# Fitting a nanobody to an MmcQ/YjbR family protein

How does a binder grip a surface where oily side chains lie among charged ones? Covering hydrocarbon is usually favourable, but taking water away from a charge is costly unless a partner replaces it. Our target, an MmcQ/YjbR family DNA-binding protein from Nakamurella, poses this problem at a largely helical site.

Target: MSRAPAVVMDRVARMCLALPDTTVRPAHGAPAYQIRAKTFATVMDDHHGSGRTELWIKGAPGAQREWVDSGGGKYYVPSYVGPTGWIGAWLDIDVDWPAIGELLVEGYLIQSGRRATERQDPVALLSGILELR

Starting nanobody: QVQLQESGGGLVQPGGSLRLSCSASGSIIDMYSLGWYRQALGKQRELVANINVFGRVTYIDSVKGRFTISRDNAKNMVYLQMNSLKPEDTAVYFCNASNRYLRGGHDANHYWGQGTQVTVSS

Backbone model:
């Protein structure tokens, strides 16, 4: 448990920053990954004294319920941003990296805007970020 | 614009099988999540199965293990194989395509077929 948070948080950072034009800035003491100044993912360690490592990702319409209901406890409705469709994912478990990659690509595309989204290939984006080690 | 046309509905006995097909017009169907919804008489339309752009499938609990969704992007087709059919599966089945990556406008991003009737009766 003690070394897993740094490793998984670093992998999420590398995956996010490999998406075109993605930047990172601190928000409320945690890294926020942004495209066109809009946050699509944030990673938190020990948020509000939880002892947990968490990823919050902007969800597509209806995606929050799909992921939470089918994910076997790996996904949840986060505080504060949950009502706007964000999806929480636990990073202090045996992480399903292909699933995390899908969530990151979807959140990135949502926040990229209509024209950018229509010109990008989601499968190519996913392959690129999953090939990172 | 995406246009969708369903086929393969019909009358079948309980325990029988049907395969629904949906052909899509449009050059970018592989950028869409594809799904099947159904609407029984007097009820709201409900999701049955979805397959996203990555190939991840989702089913409602009542059809898991009996129904299989698949897509063939080269042919612009989506399919629903329905096995072990029950009378409660009786409904009009609709093919759906959606680009759910668009921020804030999810209802405007759905395309629907006209539906095909499935009737499961003795």
């Amino acid at each position: 448990m003690s070394r897993a948070p740094a490793v998984v948080m670093d992998r999420v950072a590398r995956m996010c920053l490999a998406l075109p034009d993605t930047t990172v800035r601190p928000a409320h003491g945690a890294p926020a990954y942004q495209i066109r100044a809009k946050t699509f993912a944030t990673v938190m360690d020990d948020h509000h004294g939880s002892g947990r490592t968490e990823l919050w990702i902007k969800g597509a319409p209806g995606a929050q319920r799909e992921w939470v209901d089918s994910g076997g406890g790996k996904y949840y409705v986060p505080s504060y941003v949950g009502p706007t469709g964000w999806i929480g994912a636990w990073l202090d478990i045996d992480v399903d990296w292909p699933a995390i990659g899908e969530l990151l690509v979807e959140g990135y595309l949502i926040q990229s805007g209509r024209r950018a989204t229509e010109r990008q290939d989601p499968v190519a984006l996913l392959s690129g970020i999953l090939e990172l080690r | 614009q995406v246009q969708l046309q369903e086929s393969g509905g019909g009358l079948v006995q309980p325990g029988g099988s049907l395969r629904l097909s949906c052909s899509a017009s449009g050059s970018i169907i592989d950028m869409y999540s594809l799904g099947w919804y159904r609407q029984a008489l007097g009820k709201q339309r409900e999701l049955v199965a979805n397959i996203n752009v990555f190939g991840r499938v989702t089913y409602i609990d009542s059809v898991k293990g009996r129904f299989t969704i698949s897509r063939d992007n080269a042919k612009n087709m989506v399919y629903l194989q329905m096995n072990s059919l029950k009378p409660e599966d009786t409904a009009v089945y609709f093919c759906n395509a959606s680009n759910r990556y668009l921020r804030g406008g999810h209802d405007a991003n759905h395309y629907w077929g006209q539906g095909t009737q499935v009737t499961v009766s003795s």

Every structure and outcome here is computed, with no assay behind it. Residues are numbered sequentially along each chain, not by an antibody scheme. Each design makes replacements in the baseline, the best binder so far.

## 1. Arg56Tyr

Q: How would you characterise the effect of Arg56Tyr on binding?

A: Unfavourable: predicted binding suffers greatly. In the binder's CDR2 loop, Arg56 lies against target Trp67 and forms a salt bridge with target Glu102. Tyrosine cannot supply that charge, which may explain why the variant has no reliable placement.

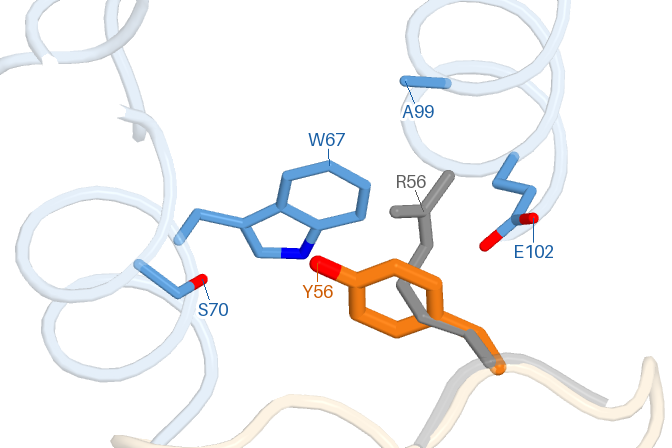
Arg56Tyr overlaid on the baseline pose, with the old side chain gray, the new orange, and target Trp67, Ala99 and Glu102 blue. Only one of the repeated predictions is pictured each time, with dashes for its possible hydrogen bonds; a bond that most other predictions lack is treated as absent in the text.

## 2. Arg100Pro/His106Glu

Q: Would Arg100Pro/His106Glu bind any differently from the baseline?

A: No, essentially no differently, as predicted. In CDR3, proline gives up Arg100's salt bridge to target Glu66, and glutamate only grazes target Pro61, where His106 rested. These thinner contacts do not explain the tie. The baseline stays.

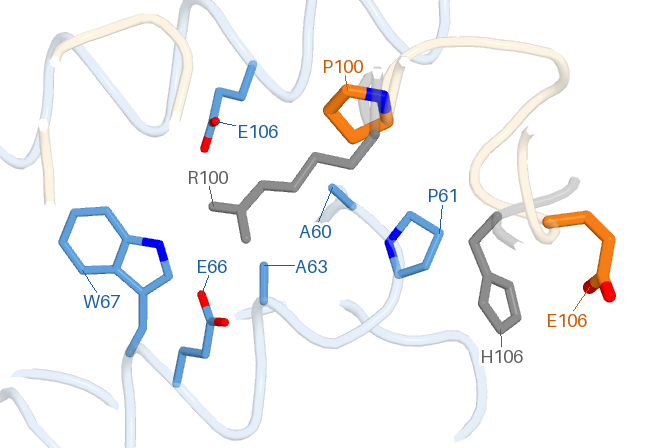
Arg100Pro/His106Glu beside target Ala60, Pro61 and Glu66.

## 3. Val53Thr/Phe54Arg

Q: Can you tell me whether Val53Thr/Phe54Arg binds more tightly or more loosely?

A: Far more loosely, by prediction. Both original CDR2 residues touch target Pro122, and Phe54 also meets target Glu102, Val105, Glu106, Val123 and Leu126. The variant cannot be placed with confidence. Polar replacements probably suit this partly oily patch poorly, though their effects are not separated here.

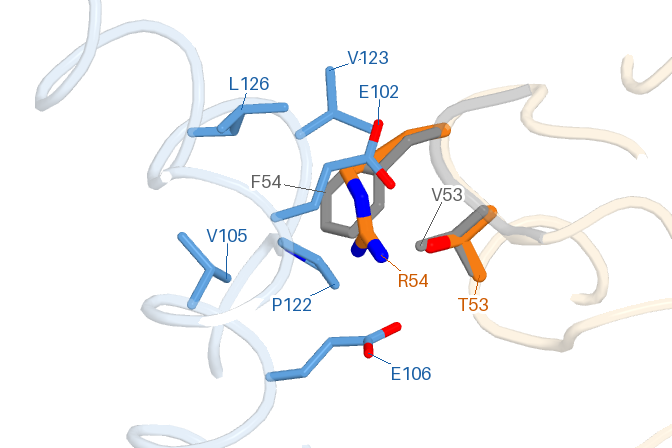
Val53Thr/Phe54Arg overlaid on the baseline pose near target Val105, Pro122 and Leu126.

## 4. Leu102Arg

Q: True or false: Leu102Arg would outperform the baseline.

A: False, the two are predicted to tie. Leu102 in CDR3 leans on target Arg114. Arginine keeps that contact while bringing like charges together, so packing may offset repulsion. We keep leucine.

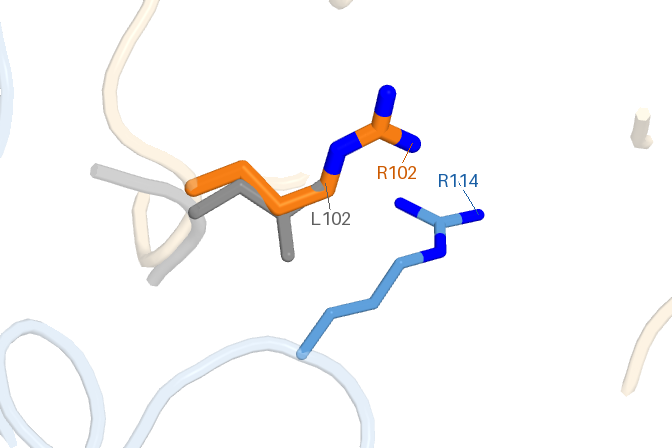
Leu102Arg beside target Arg114.

## 5. Phe54Asn

Q: Is Phe54Asn neutral as far as binding goes?

A: No, it is predicted to be severely detrimental. A small amide replaces the ring that covered target Val105, Pro122 and Leu126, and no dependable pose emerges. With binder Val53 untouched, this points to Phe54 as a hydrophobic anchor.

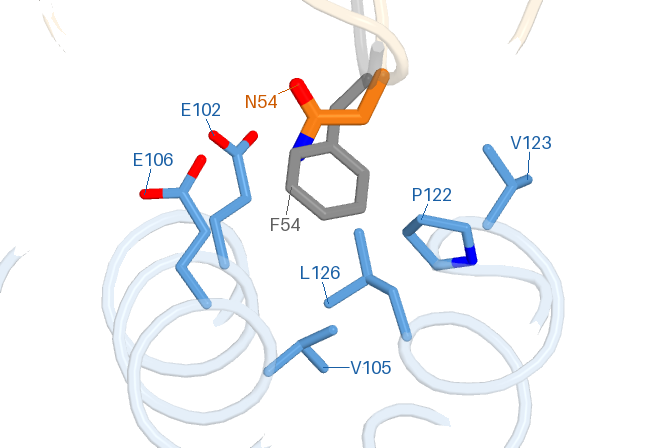
Phe54Asn overlaid on the baseline pose near target Val105, Pro122 and Leu126.

## 6. Arg103Tyr

Q: What does Arg103Tyr do to binding?

A: Predicted binding is essentially unaltered. Arg103 in CDR3 hydrogen-bonds to target Gln111 but sits near the target's positive Lys38. Tyrosine instead meets target Arg114, while binder Leu102 reaches target Glu118. Gains and losses plausibly cancel, and the baseline stands.

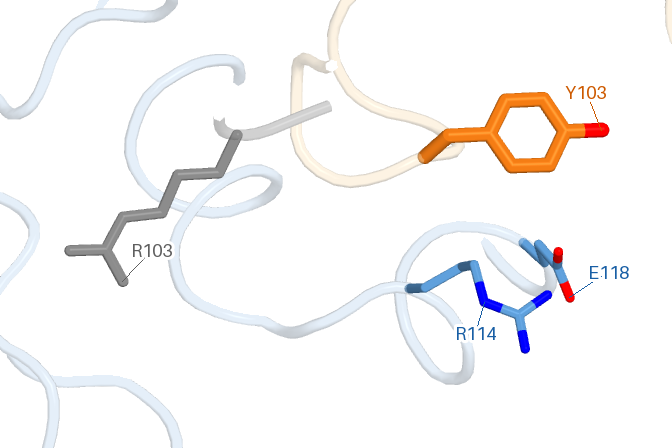
Arg103Tyr near target Arg114 and Glu118, with the old binder overlaid on the new pose.

## 7. Tyr101Phe/Asn109Glu

Q: Would Tyr101Phe/Asn109Glu hold the target any differently?

A: Yes, more strongly in the prediction, and this CDR3 pair enters the baseline. Without its hydroxyl, the ring leaves target Glu106 but stays against target Leu109, Ile110 and Thr117. Binder Asn109 had no lasting partner, whereas glutamate forms a salt bridge with target Arg114. Both replacements make chemical sense, but neither is tested alone.

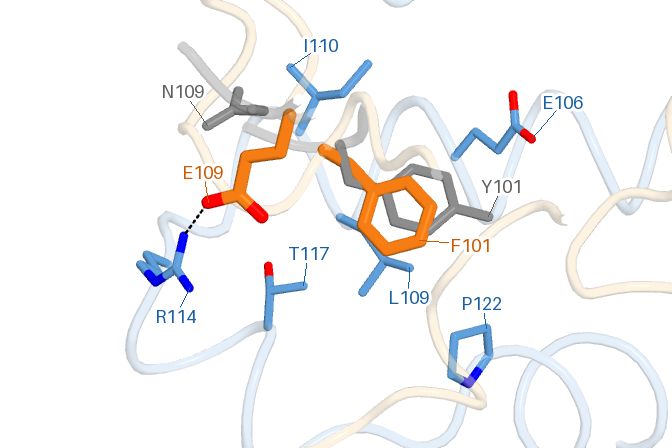
Tyr101Phe/Asn109Glu with target Leu109, Ile110, Arg114 and Thr117.

## 8. Arg56Met

Q: Does Arg56Met bind more tightly or more loosely than this baseline?

A: Much more loosely, as computed. Arg56 touches target Trp67 and Ala99 and pairs with target Glu102; with methionine, the binder's placement becomes uncertain. Since neither a flexible neutral chain nor an aromatic ring substitutes, the charge probably matters.

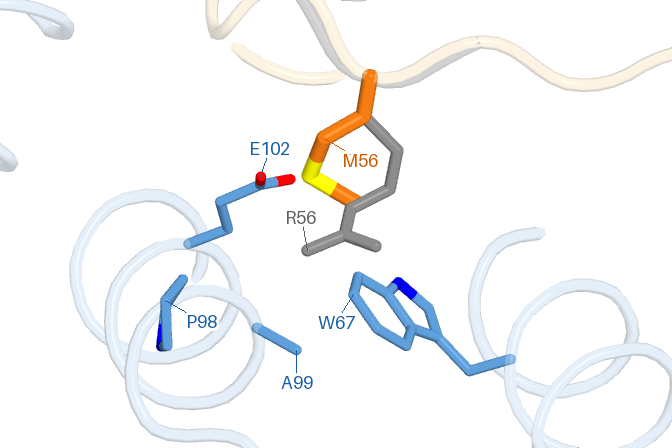
Arg56Met overlaid on the baseline pose near target Trp67, Ala99 and Glu102.

## 9. Gly104Asp/His106Asn

Q: True or false: Gly104Asp/His106Asn would beat the baseline.

A: False, it is expected to underperform. Gly104 in CDR3 only brushed target Ile110, whereas aspartate forms a salt bridge with target Arg114. Asparagine, like histidine, skims target Pro61. However, binder Arg100 and Phe101 lose packing against target Pro61 and Ile110 respectively, perhaps outweighing the new bridge.

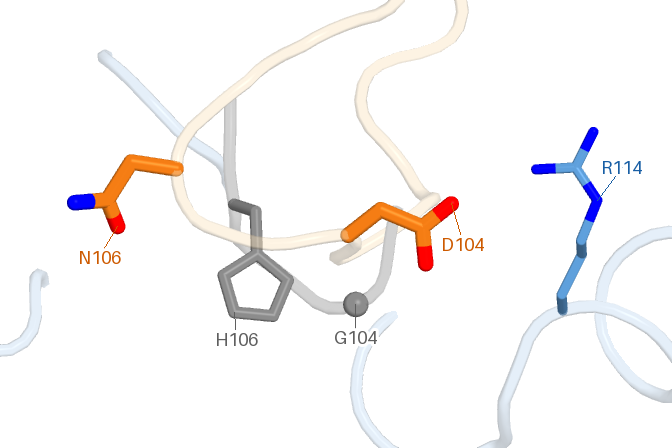
Gly104Asp/His106Asn near target Arg114, with the old binder overlaid on the new pose.

## 10. Arg100Tyr/Gly105Lys

Q: Is Arg100Tyr/Gly105Lys a neutral change?

A: No, modelled binding falls sharply. Arg100 held the target's Glu66 and Pro61 backbone; tyrosine turns to target Glu106 and Leu109. Lysine, replacing a glycine at the interface's fringe, finds no stable partner. The binder shifts and its Glu109 loses target Arg114. Either replacement could be responsible.

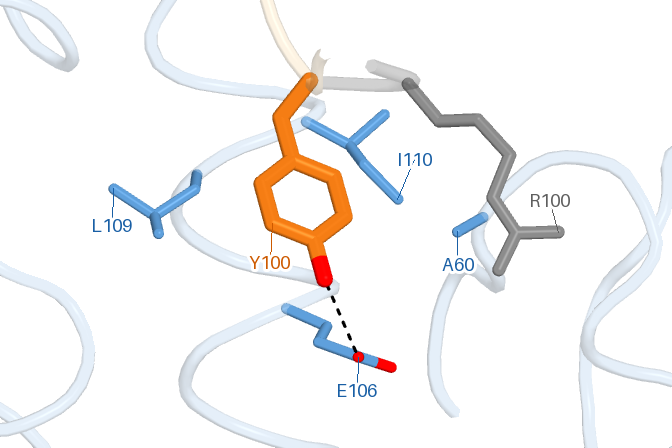
Arg100Tyr near target Glu106 and Leu109, with the old binder overlaid on the new pose.

## 11. Gly104Asp

Q: How would you describe the effect of Gly104Asp alone?

A: Unfavourable: predicted binding suffers. Glycine's faint touch on target Ile110 gives way to no lasting contact. Binder Phe101 again loses that isoleucine, and binder Glu109 parts from target Arg114. The loop may need glycine's small size or flexibility.

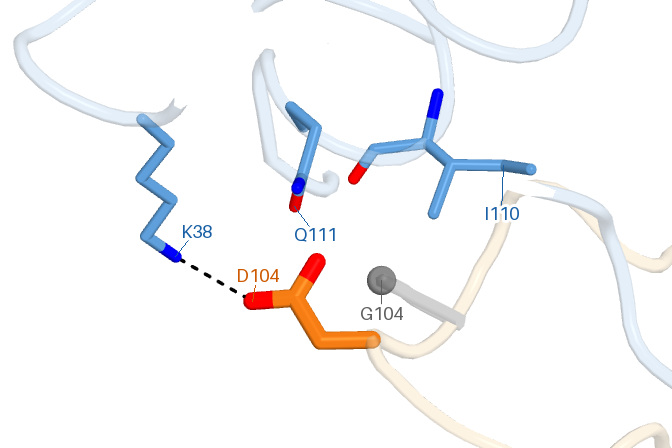
Gly104Asp near target Lys38, Ile110 and Gln111.

## 12. Leu102Asn

Q: Would Leu102Asn leave the nanobody binding any differently?

A: Yes, more weakly, by prediction. Leu102 rests on target Thr117 and makes a backbone hydrogen bond with target Arg114. Asparagine keeps neither, and binder Arg100 lets go of target Pro61. Leucine's hydrocarbon may help seat the loop.

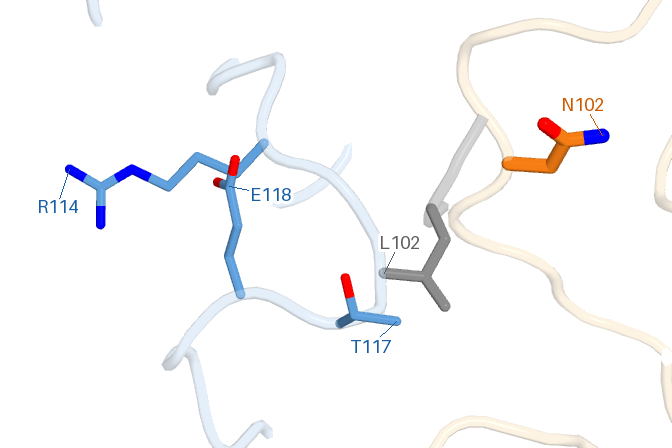
Leu102Asn near target Arg114, Thr117 and Glu118.

## 13. Arg100Glu/Glu109Gly

Q: Would you expect Arg100Glu/Glu109Gly to bind more tightly or more loosely?

A: Far more loosely, the prediction says. Glutamate replaces Arg100's pairing with target Glu66 by a like-charge encounter with target Glu106, while glycine removes the bridge to target Arg114. Poorer charge matching probably hurts, though we cannot apportion the loss.

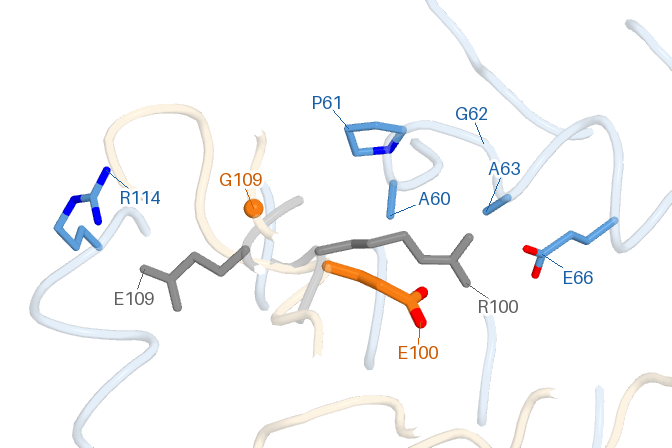
Arg100Glu/Glu109Gly with target Pro61, Glu66 and Arg114.

## 14. Asn99Tyr

Q: True or false: Asn99Tyr would outperform the baseline.

A: True, by a large predicted margin, and it joins the baseline. Asn99 in CDR3 had no persistent contact, but tyrosine lies against target Arg114, plausibly because aromatic rings suit arginine's flat, positive group. Binder Val53, Phe101 and Leu102 also gain contacts with target Pro122, Glu106 and Pro61 respectively, although some packing elsewhere lapses.

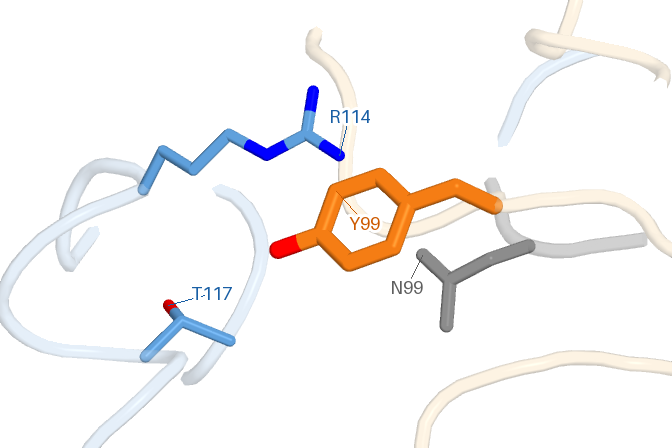
Asn99Tyr beside target Arg114 and Thr117.

## 15. Met31Leu/Leu102Arg

Q: Is Met31Leu/Leu102Arg neutral for binding?

A: No, it is computed to be highly detrimental. In CDR1, binder position 31 keeps target Pro122 but trades target Thr117 for Glu118. Arginine loses Leu102's contact with target Pro61, and binder Arg100 loses its hydrogen bond there. This design alone cannot separate the replacements.

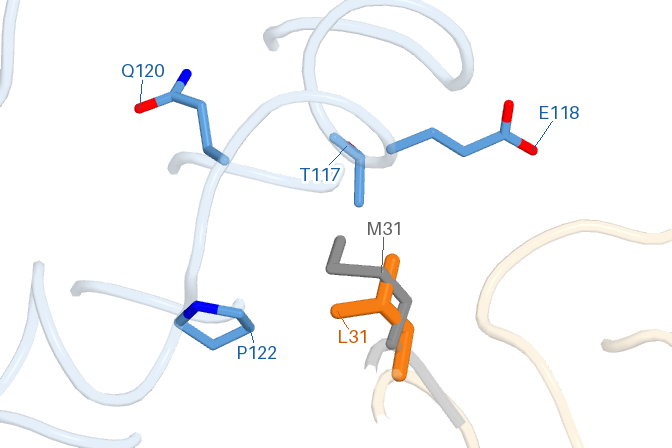
The Met31Leu part of the pair, near target Thr117, Glu118 and Pro122.

## 16. Leu102Arg

Q: How does Leu102Arg alone affect the present baseline?

A: Very unfavourably: predicted binding drops steeply, although this replacement was neutral in design 4. Leucine now sits against target Pro61, which arginine scarcely reaches, and binder Arg100's hydrogen bond to that backbone disappears. Tolerance apparently depends on how the surrounding loop is seated.

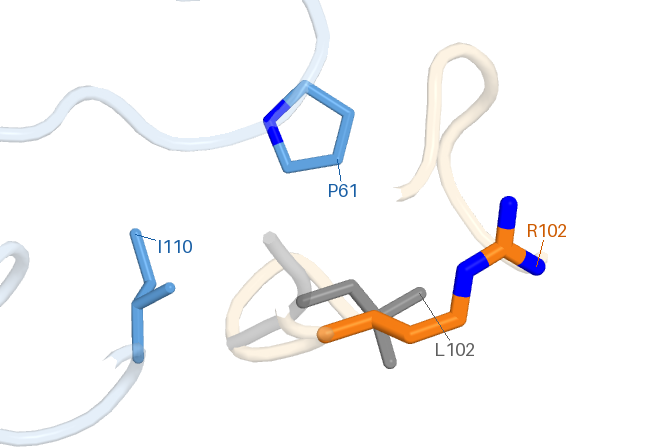
Leu102Arg near target Pro61 and Ile110.

## 17. Met31Leu

Q: Would Met31Leu alone bind any differently?

A: Yes, more weakly, as modelled. Leucine retains methionine's contacts with target Thr117 and Pro122, and both it and binder Ile28 gain target Glu118. These contacts do not explain the decline.

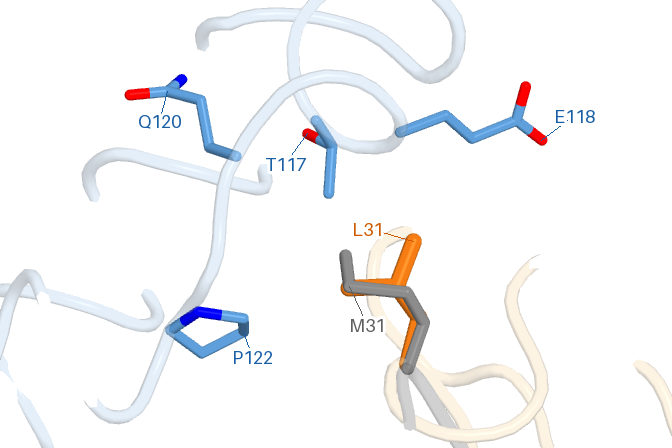
Met31Leu near target Thr117, Glu118 and Pro122.

## What this target wants

The best design carries Asn99Tyr/Tyr101Phe/Asn109Glu and is predicted to bind far better than the start, with a confidently modelled interface.

Final nanobody: QVQLQESGGGLVQPGGSLRLSCSASGSIIDMYSLGWYRQALGKQRELVANINVFGRVTYIDSVKGRFTISRDNAKNMVYLQMNSLKPEDTAVYFCNASYRFLRGGHDAEHYWGQGTQVTVSS

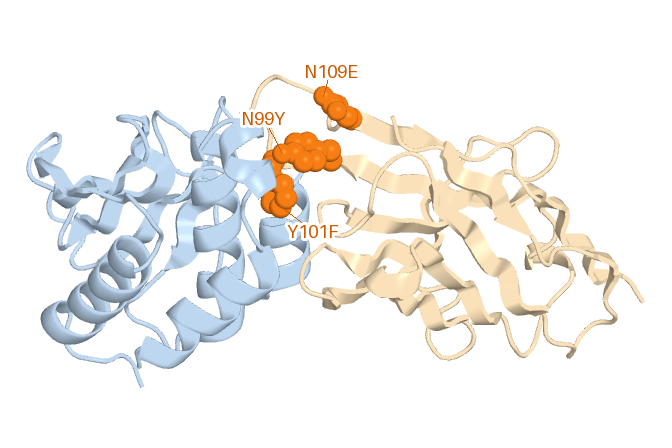
The final complex, with the target pale blue, the binder pale orange and side chains that differ from the start as orange spheres.

In CDR2, the predictions favour a hydrophobic ring at position 54, covering target Val105, Pro122 and Leu126, and arginine at 56, pairing with target Glu102. In CDR1, they prefer methionine to leucine at 31.

In CDR3, they favour meeting target Arg114 with tyrosine at 99. Glutamate at 109 pairs with that same arginine, and phenylalanine at 101 covers target Leu109 and Thr117, though these two are supported only jointly. Binder Arg100 and Leu102 hold the region around target Pro61, with Arg100 also bridging to target Glu66, although an early design loses that bridge without evident cost.

The predictions discourage polar replacements at binder position 54, neutral ones at 56, aspartate at 104 and, in the improved loop, asparagine or arginine at 102. Extra contacts alone promise no gain, and a replacement tolerated in one baseline needs checking again in the next.